# A nanobody against thioredoxin

The nanobody covers a thioredoxin surface made of an acidic helix, a neighboring strand and the hydrophobic side chains between them, with a second helix and an acidic tail at the margins. Every structure and binding effect described here is predicted by computation, not measured.

Target sequence: MALIHATQEDFEKIASTNEVVVVDFWATWCGPCRAFGPIFEQVSAKFEDVPFVKVDIDQSPDLASAAAIKAVPTVMVIKRGDVIYRQAGALLPADLEDLVNQAKAYDPSKDDENNKDDEGDSVSE

Starting nanobody: EVQLVESGGGVVQPGGSLRLSCAASGFSVSDYSLYWYRQAAGIERELIAAITTSGDTEYVDSVKGRFTISRDNSENTMYLQMNSLRAEDTGLYYCARRNFTTRGGLIEILGFSWGQGTLVTVSS

The predicted pose of the binder on its target:
Amino acid sequence: MALIHATQEDFEKIASTNEVVVVDFWATWCGPCRAFGPIFEQVSAKFEDVPFVKVDIDQSPDLASAAAIKAVPTVMVIKRGDVIYRQAGALLPADLEDLVNQAKAYDPSKDDENNKDDEGDSVSE
Amino acid sequence: EVQLVESGGGVVQPGGSLRLSCAASGFSVSDYSLYWYRQAAGIERELIAAITTSGDTEYVDSVKGRFTISRDNSENTMYLQMNSLRAEDTGLYYCARRNFTTRGGLIEILGFSWGQGTLVTVSS
Repeated sequence: MALIHATQEDFEKIASTNEVVVVDFWATWCGPCRAFGPIFEQVSAKFEDVPFVKVDIDQSPDLASAAAIKAVPTVMVIKRGDVIYRQAGALLPADLEDLVNQAKAYDPSKDDENNKDDEGDSVSE
Repeated sequence: EVQLVESGGGVVQPGGSLRLSCAASGFSVSDYSLYWYRQAAGIERELIAAITTSGDTEYVDSVKGRFTISRDNSENTMYLQMNSLRAEDTGLYYCARRNFTTRGGLIEILGFSWGQGTLVTVSS
């Protein structure tokens, strides 16, 4: 899937029209963001059906504020309009790939009522 | 329960080779990315290699070209082939799997499940 640089209006459209969206909130002054950018792009090439969206927090401060971004880089995953992942910090390439696969498989409607599972297991297993 | 058991460590001369194994239980190695870390005495564990679910491999620069990570799904085992070993490769070698969970409608990335480690000593 193509890497997308988005503003507020673009972001809302992308999030509402795609099953899973992966977002990298970043800034030009952020050293770790520059190291993570190539990783984000590398993993995006493996998922044709998932938009990978970069949001510059200085160019889109209202979007960053609405997403409650407190640190960069922050990775966020949205499924059918709901935020299902948001953590600060760059991810290793394999962790980002696994996160996307987990997001694609995750169905909160099937698991929500009775999910009390221990750490280390995925509900989807 | 997720368990990882490393083996294949030992004493070897510089320039030598070793092959480490990581036997997994409680999950299929084909479903998760897997990692090798190493820890020299008095130092934090450092990532050295990863293999993704798609089979792509990643290495830190210090081992690139010398170490090869691989996976055998039929044996549910990951391997690390270590060639051209150097004294600085001495350490305790761990395999690891990242844990994910869901809580309150959110996916969380947690810490690793670790094996107990296997000791590699490179000495003249």

Numbering is sequential along each chain, without an antibody scheme. Each step is compared with the reference, the best design so far, and its changes are carried forward only if it becomes the new reference.

## The CDR loops along the helix and strand

Changing serine 54 to glutamine in CDR2 and glycine 105 to isoleucine in CDR3 is computed to be strongly unfavorable. In the reference, Ser54 hydrogen-bonds to target Glu97, and Gly105 grazes target Val83, Ile84 and Tyr106. The variant cannot be placed reliably, and neither change can be singled out.

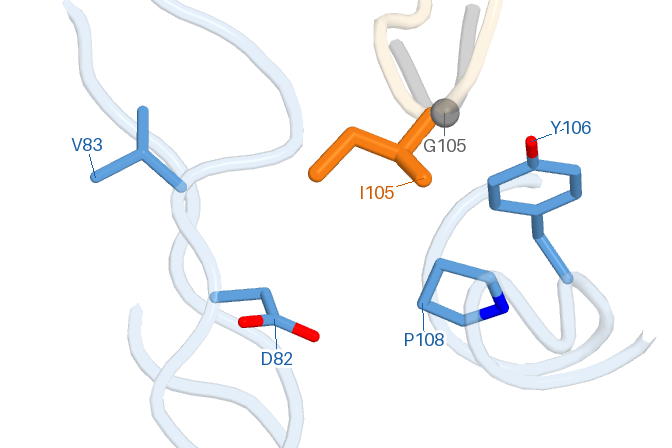
Glycine 105 (gray) to isoleucine (orange), with target Asp82, Val83, Tyr106 and Pro108 in blue. Each close-up shows one of several predicted models, with close polar atoms joined by dashes; only those that persist from model to model count as bonds in the text.

Serine 33 to lysine in CDR1, with leucine 106 to valine in CDR3, is also computed to be very unfavorable. Ser33 hydrogen-bonds to target Asp98 and rests against Ala94, while Leu106 contacts target Ile84. No dependable complex emerges. Lysine may be too long despite its complementary charge, but the valine could also contribute.

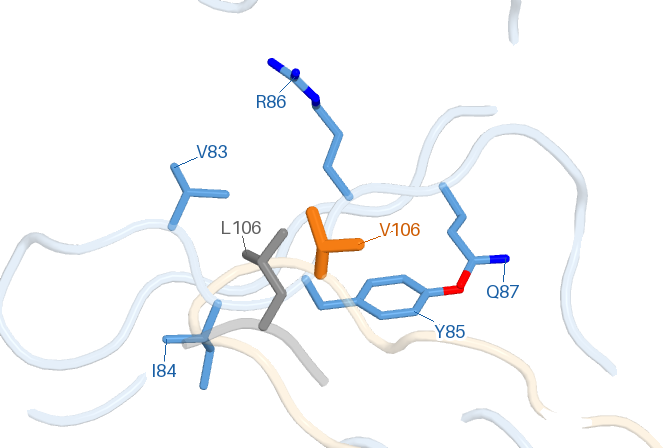
Leucine 106 to valine, overlaid on the earlier pose beside target Val83 through Gln87.

Threonine 102 to valine in CDR3 is computed to be favorable. Valine keeps threonine's contact with target Tyr106 and gives up its hydrogen bonds to target Asn115. A methyl in place of a hydroxyl plausibly suits the aromatic neighbor better. This design becomes the reference.

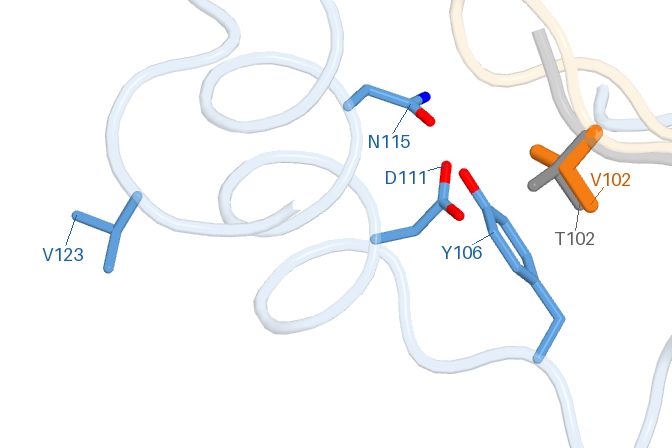
Threonine 102 to valine, near target Tyr106, Asp111 and Asn115.

The next step, serine 33 to aspartate, is computed to be highly unfavorable. Serine's backbone and side chain both bond to target Asp98, whereas the variant has no trustworthy placement. Repulsion between neighboring carboxylates is a likely cause.

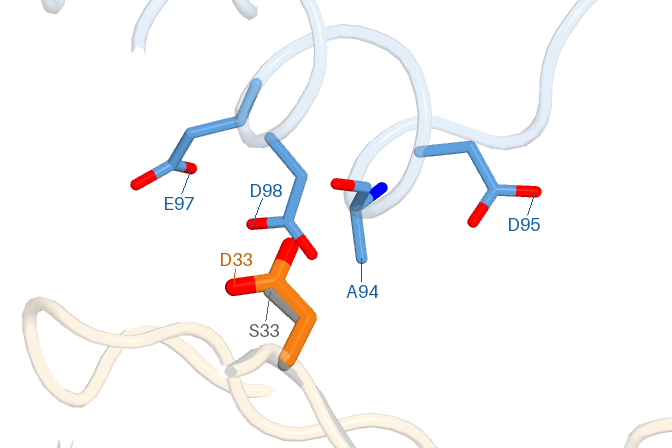
Serine 33 to aspartate, superimposed on the earlier pose with target Ala94, Asp95, Glu97 and Asp98.

## CDR3 at the strand edge

Changing glutamate 108 to leucine is computed to be unfavorable. Glutamate only brushes target Gln87, and leucine finds no lasting partner. Binder Ser33 and Ser54 gain hydrogen bonds, but Tyr35 loses its packing against target Leu92, as does Ile107 against target Leu99. The cost may therefore be indirect.

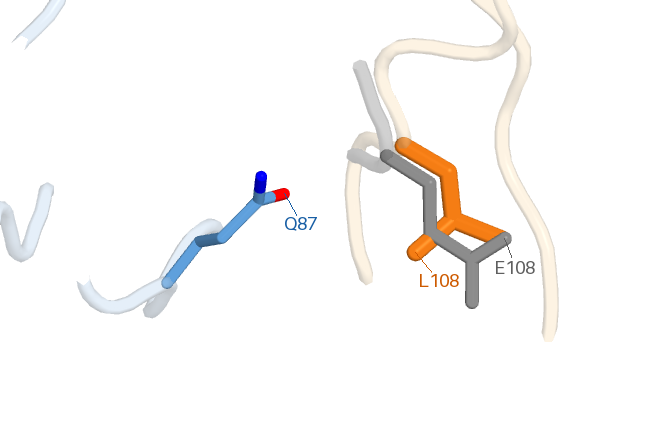
Glutamate 108 to leucine, beside target Gln87.

For leucine 106 to serine, the computed effect is unfavorable. Both side chains contact target Ile84, and the binder's Gly105 backbone gains a hydrogen bond to target Tyr106. A small polar residue probably makes a poorer partner for the hydrophobic isoleucine.

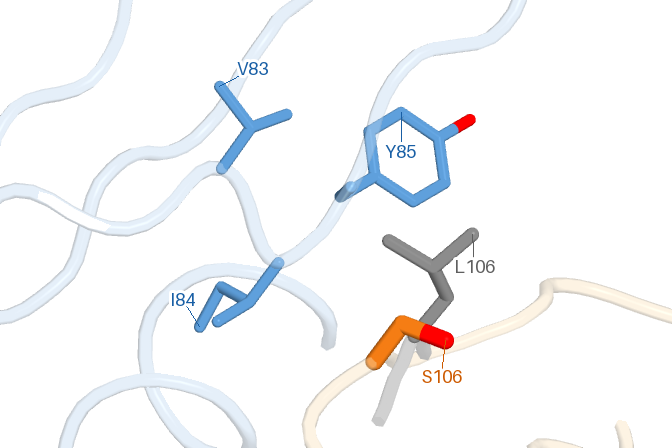
Leucine 106 to serine, with target Val83, Ile84 and Tyr85.

Isoleucine 107 to leucine is computed to be strongly unfavorable. Ile107 pairs backbone to backbone with target Ile84 and nestles among Tyr85, Leu99, Gln102 and Ala103. With leucine, the binding arrangement becomes uncertain. Since these side chains are isomers, the site appears sensitive to where the chain branches.

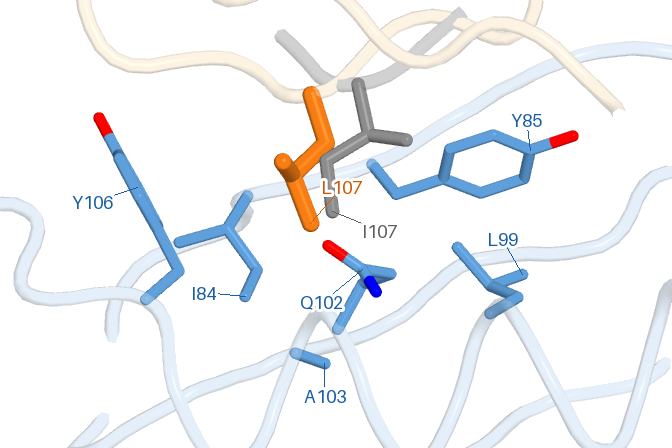
Isoleucine 107 to leucine, overlaid on the earlier pose among target Ile84, Tyr85, Leu99, Gln102 and Ala103.

## CDR2 and the acidic helix

Together, serine 54 to lysine and aspartate 56 to serine are computed to be favorable. Asp56 forms a salt bridge with target Lys46 but lies close to the like-charged Glu97. Ser56 instead hydrogen-bonds to Glu97, Ser54's former partner, while Lys54 leans on target Asn101. The binder shifts: its Thr53 gains hydrogen bonds to target Asp98, and its Phe100 and Ile107 lose some packing. Less repulsion from the acidic helix may explain the gain, though neither change is isolated. Both enter the reference.

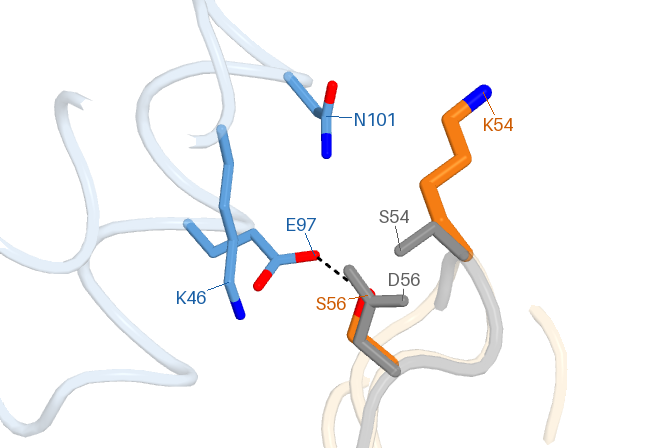
Serine 54 to lysine and aspartate 56 to serine, with the old binder laid onto the new pose near target Lys46, Glu97 and Asn101.

From there, lysine 54 to histidine is computed to be unfavorable. Histidine trades the contact with target Asn101 for contacts with Phe47 and Glu97, including hydrogen bonds to the latter. As the binder moves, its Thr53 switches from target Asp98 to Glu97. Losing that grip, or the positive charge, may outweigh the new bonds.

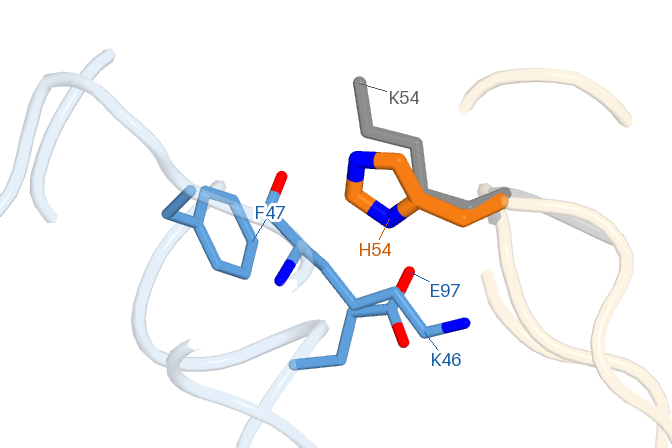
Lysine 54 to histidine, with the old binder laid onto the new pose near target Lys46, Phe47 and Glu97.

## The rim of the interface

Leucine 106 to isoleucine is computed to be favorable and joins the reference. The binder repositions, and leucine's packing against target Ile84 gives way to glancing contact with Val83 and Ile84. These contacts do not explain the gain; a β-branched residue might help shape the loop.

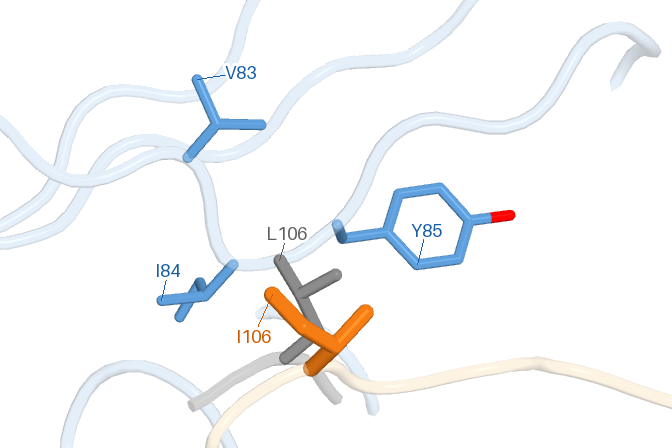
Leucine 106 to isoleucine, alongside target Val83, Ile84 and Tyr85.

A step combining serine 56 to tyrosine with glycine 104 to tyrosine in CDR3 is computed to be unfavorable. Tyr56 lies against target Glu97 without serine's hydrogen bond. Position 104 goes from skimming target Tyr106 to hydrogen-bonding with Glu125 in the tail. The pose shifts, and binder Tyr35 loses part of its hold on target Asp95, possibly the price of added bulk at either site.

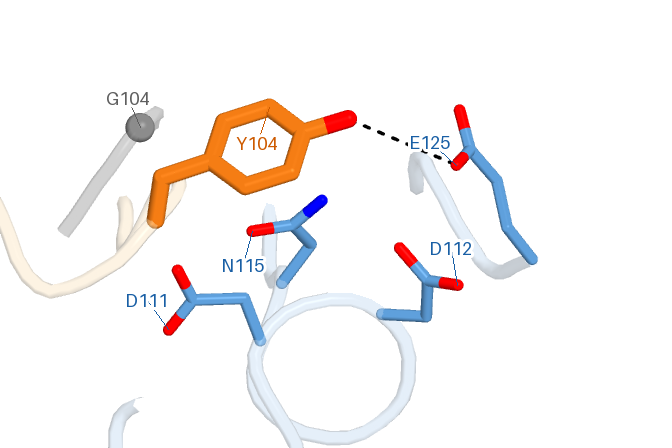
Glycine 104 to tyrosine, with target Asp111, Asp112, Asn115 and Glu125.

Tyrosine 32 to phenylalanine in CDR1, paired with glutamate 58 to isoleucine in CDR2, is computed to be very unfavorable. Position 32 makes only light contact either way. Ile58 stays against target Pro93 but lacks glutamate's hydrogen bond to Gln42 and salt bridge to Lys46. The binder shifts, gaining hydrogen bonds elsewhere while its Tyr35 loses packing. Glu58's lost polar contacts are a plausible cause, though not an isolated one.

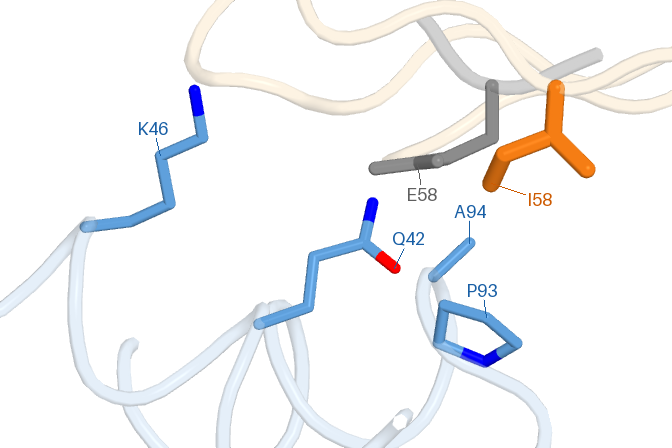
Glutamate 58 to isoleucine, facing target Gln42, Lys46, Pro93 and Ala94.

## CDR3 between the helix and the tail

Changing phenylalanine 100 to asparagine and isoleucine 109 to threonine is computed to be highly unfavorable. Phe100 rests on target Gln102, while Ile109 covers target Tyr85, Leu91 and Leu99. The variant yields no reliable complex, suggesting that at least one of these sites needs a larger, nonpolar side chain.

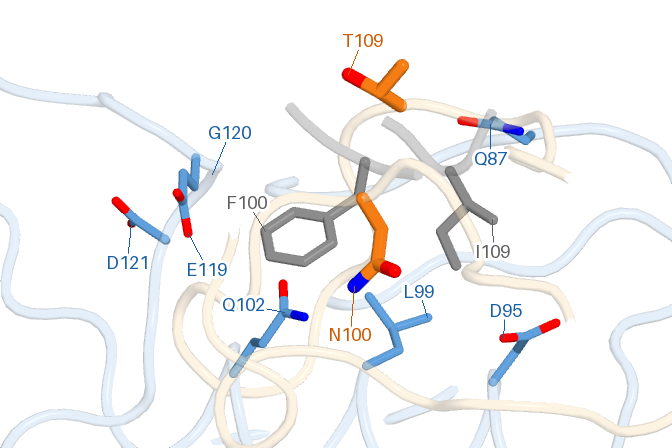
Phenylalanine 100 to asparagine and isoleucine 109 to threonine, overlaid on the earlier pose near target Gln87, Leu99 and Gln102.

With tyrosine 32 to threonine and arginine 98 to glutamate, the computed result is strongly unfavorable. Tyr32 scarcely reaches target Asp98, whereas Arg98 forms a salt bridge with target Asp95. The variant's placement is unresolved. Charge reversal probably turns attraction into repulsion, although the threonine may matter too.

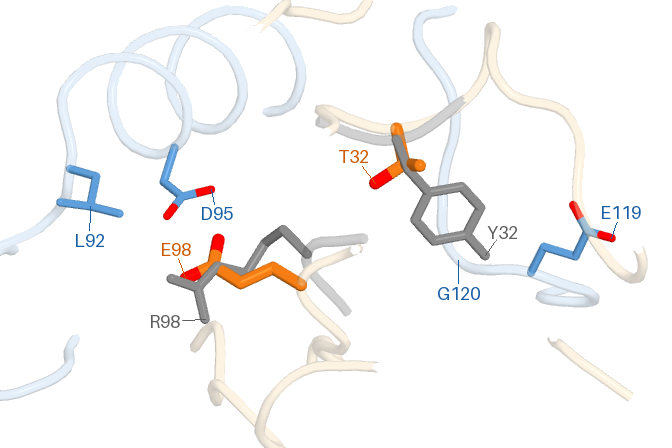
Arginine 98 to glutamate and tyrosine 32 to threonine, superimposed on the earlier pose with target Leu92, Asp95 and Glu119.

Glycine 105 to arginine is computed to be very unfavorable. Glycine's faint contacts with target Ile84, Tyr106 and Asp111 give way to a salt bridge with Asp82. The binder shifts, gaining some CDR3 packing while its Tyr35 loses packing against target Asp95. The loop may depend on glycine's small size or backbone freedom.

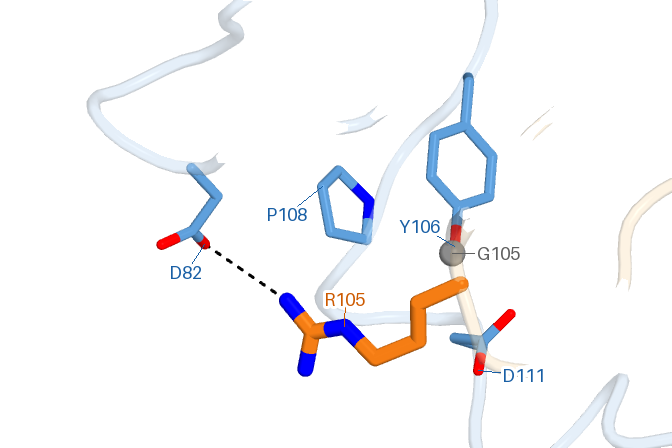
Glycine 105 to arginine, near target Asp82, Tyr106, Pro108 and Asp111.

On its own, arginine 98 to serine is computed to be strongly unfavorable. Short, neutral serine cannot reproduce the salt bridge to target Asp95, and no credible binding arrangement is found. This suggests that arginine contributes directly, since removing it is costly even without charge reversal.

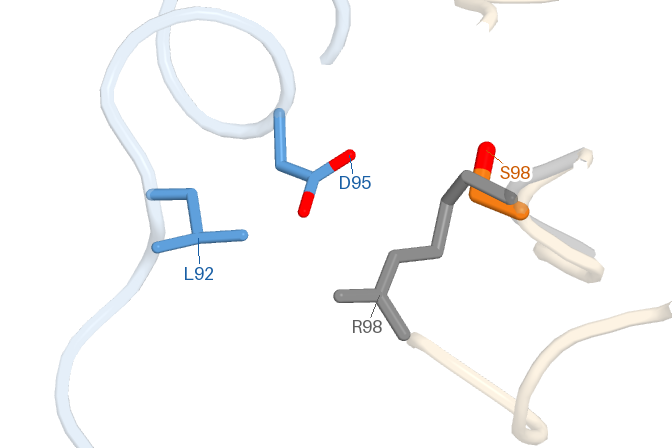
Arginine 98 to serine, overlaid on the earlier pose beside target Leu92 and Asp95.

Threonine 101 to valine is computed to be unfavorable. Threonine has no persistent target partner, and valine just reaches target Asp121. Binder Phe100 and Ile107 even gain packing, so the contacts leave this result unexplained.

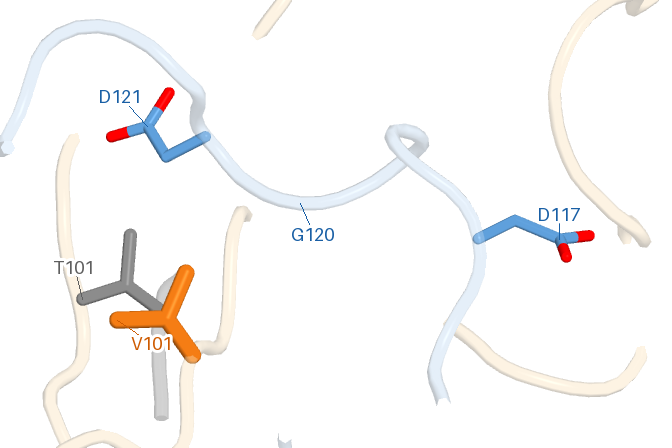
Threonine 101 to valine, with target Asp117, Gly120 and Asp121.

## The whole interface

The best design carries serine 54 to lysine, aspartate 56 to serine, threonine 102 to valine and leucine 106 to isoleucine. It is computed to be far more favorable than the start, and its interface is predicted with confidence.

Final nanobody: EVQLVESGGGVVQPGGSLRLSCAASGFSVSDYSLYWYRQAAGIERELIAAITTKGSTEYVDSVKGRFTISRDNSENTMYLQMNSLRAEDTGLYYCARRNFTVRGGIIEILGFSWGQGTLVTVSS

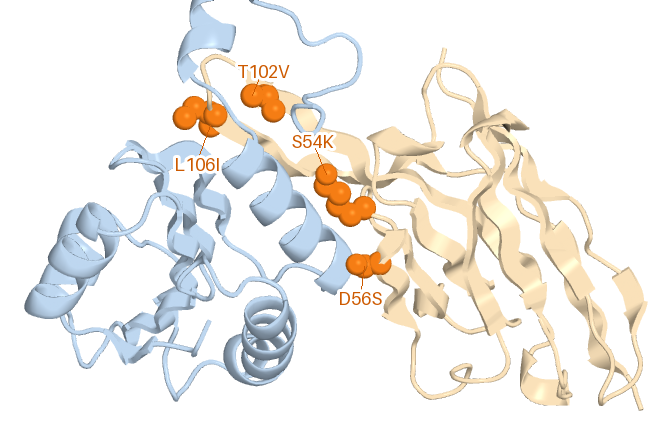
The final complex, with thioredoxin pale blue, the nanobody pale orange and side chains that differ from the start as orange spheres.

Against this target, the predictions favor polar partners for the helices and closely fitted hydrophobic residues beside the strand. Binder Arg98 and Tyr35 hold target Asp95. The small hydroxyl-bearing Ser33 and Thr53 bond to target Asp98, and Ser56, favored together with Lys54, bonds to target Glu97. An acid appears useful at binder position 58, opposite target Lys46.

In CDR3, the predictions favor isoleucine at 107, nonpolar bulk across Phe100 and Ile109, valine at 102, isoleucine at 106 and glycine at 105. They disfavor an acid at 33, the loss of Arg98 and even leucine at 107. New contacts at the rim are no assurance of better predicted binding, particularly when binder Tyr35 or Thr53 loses some of its hold on the helix.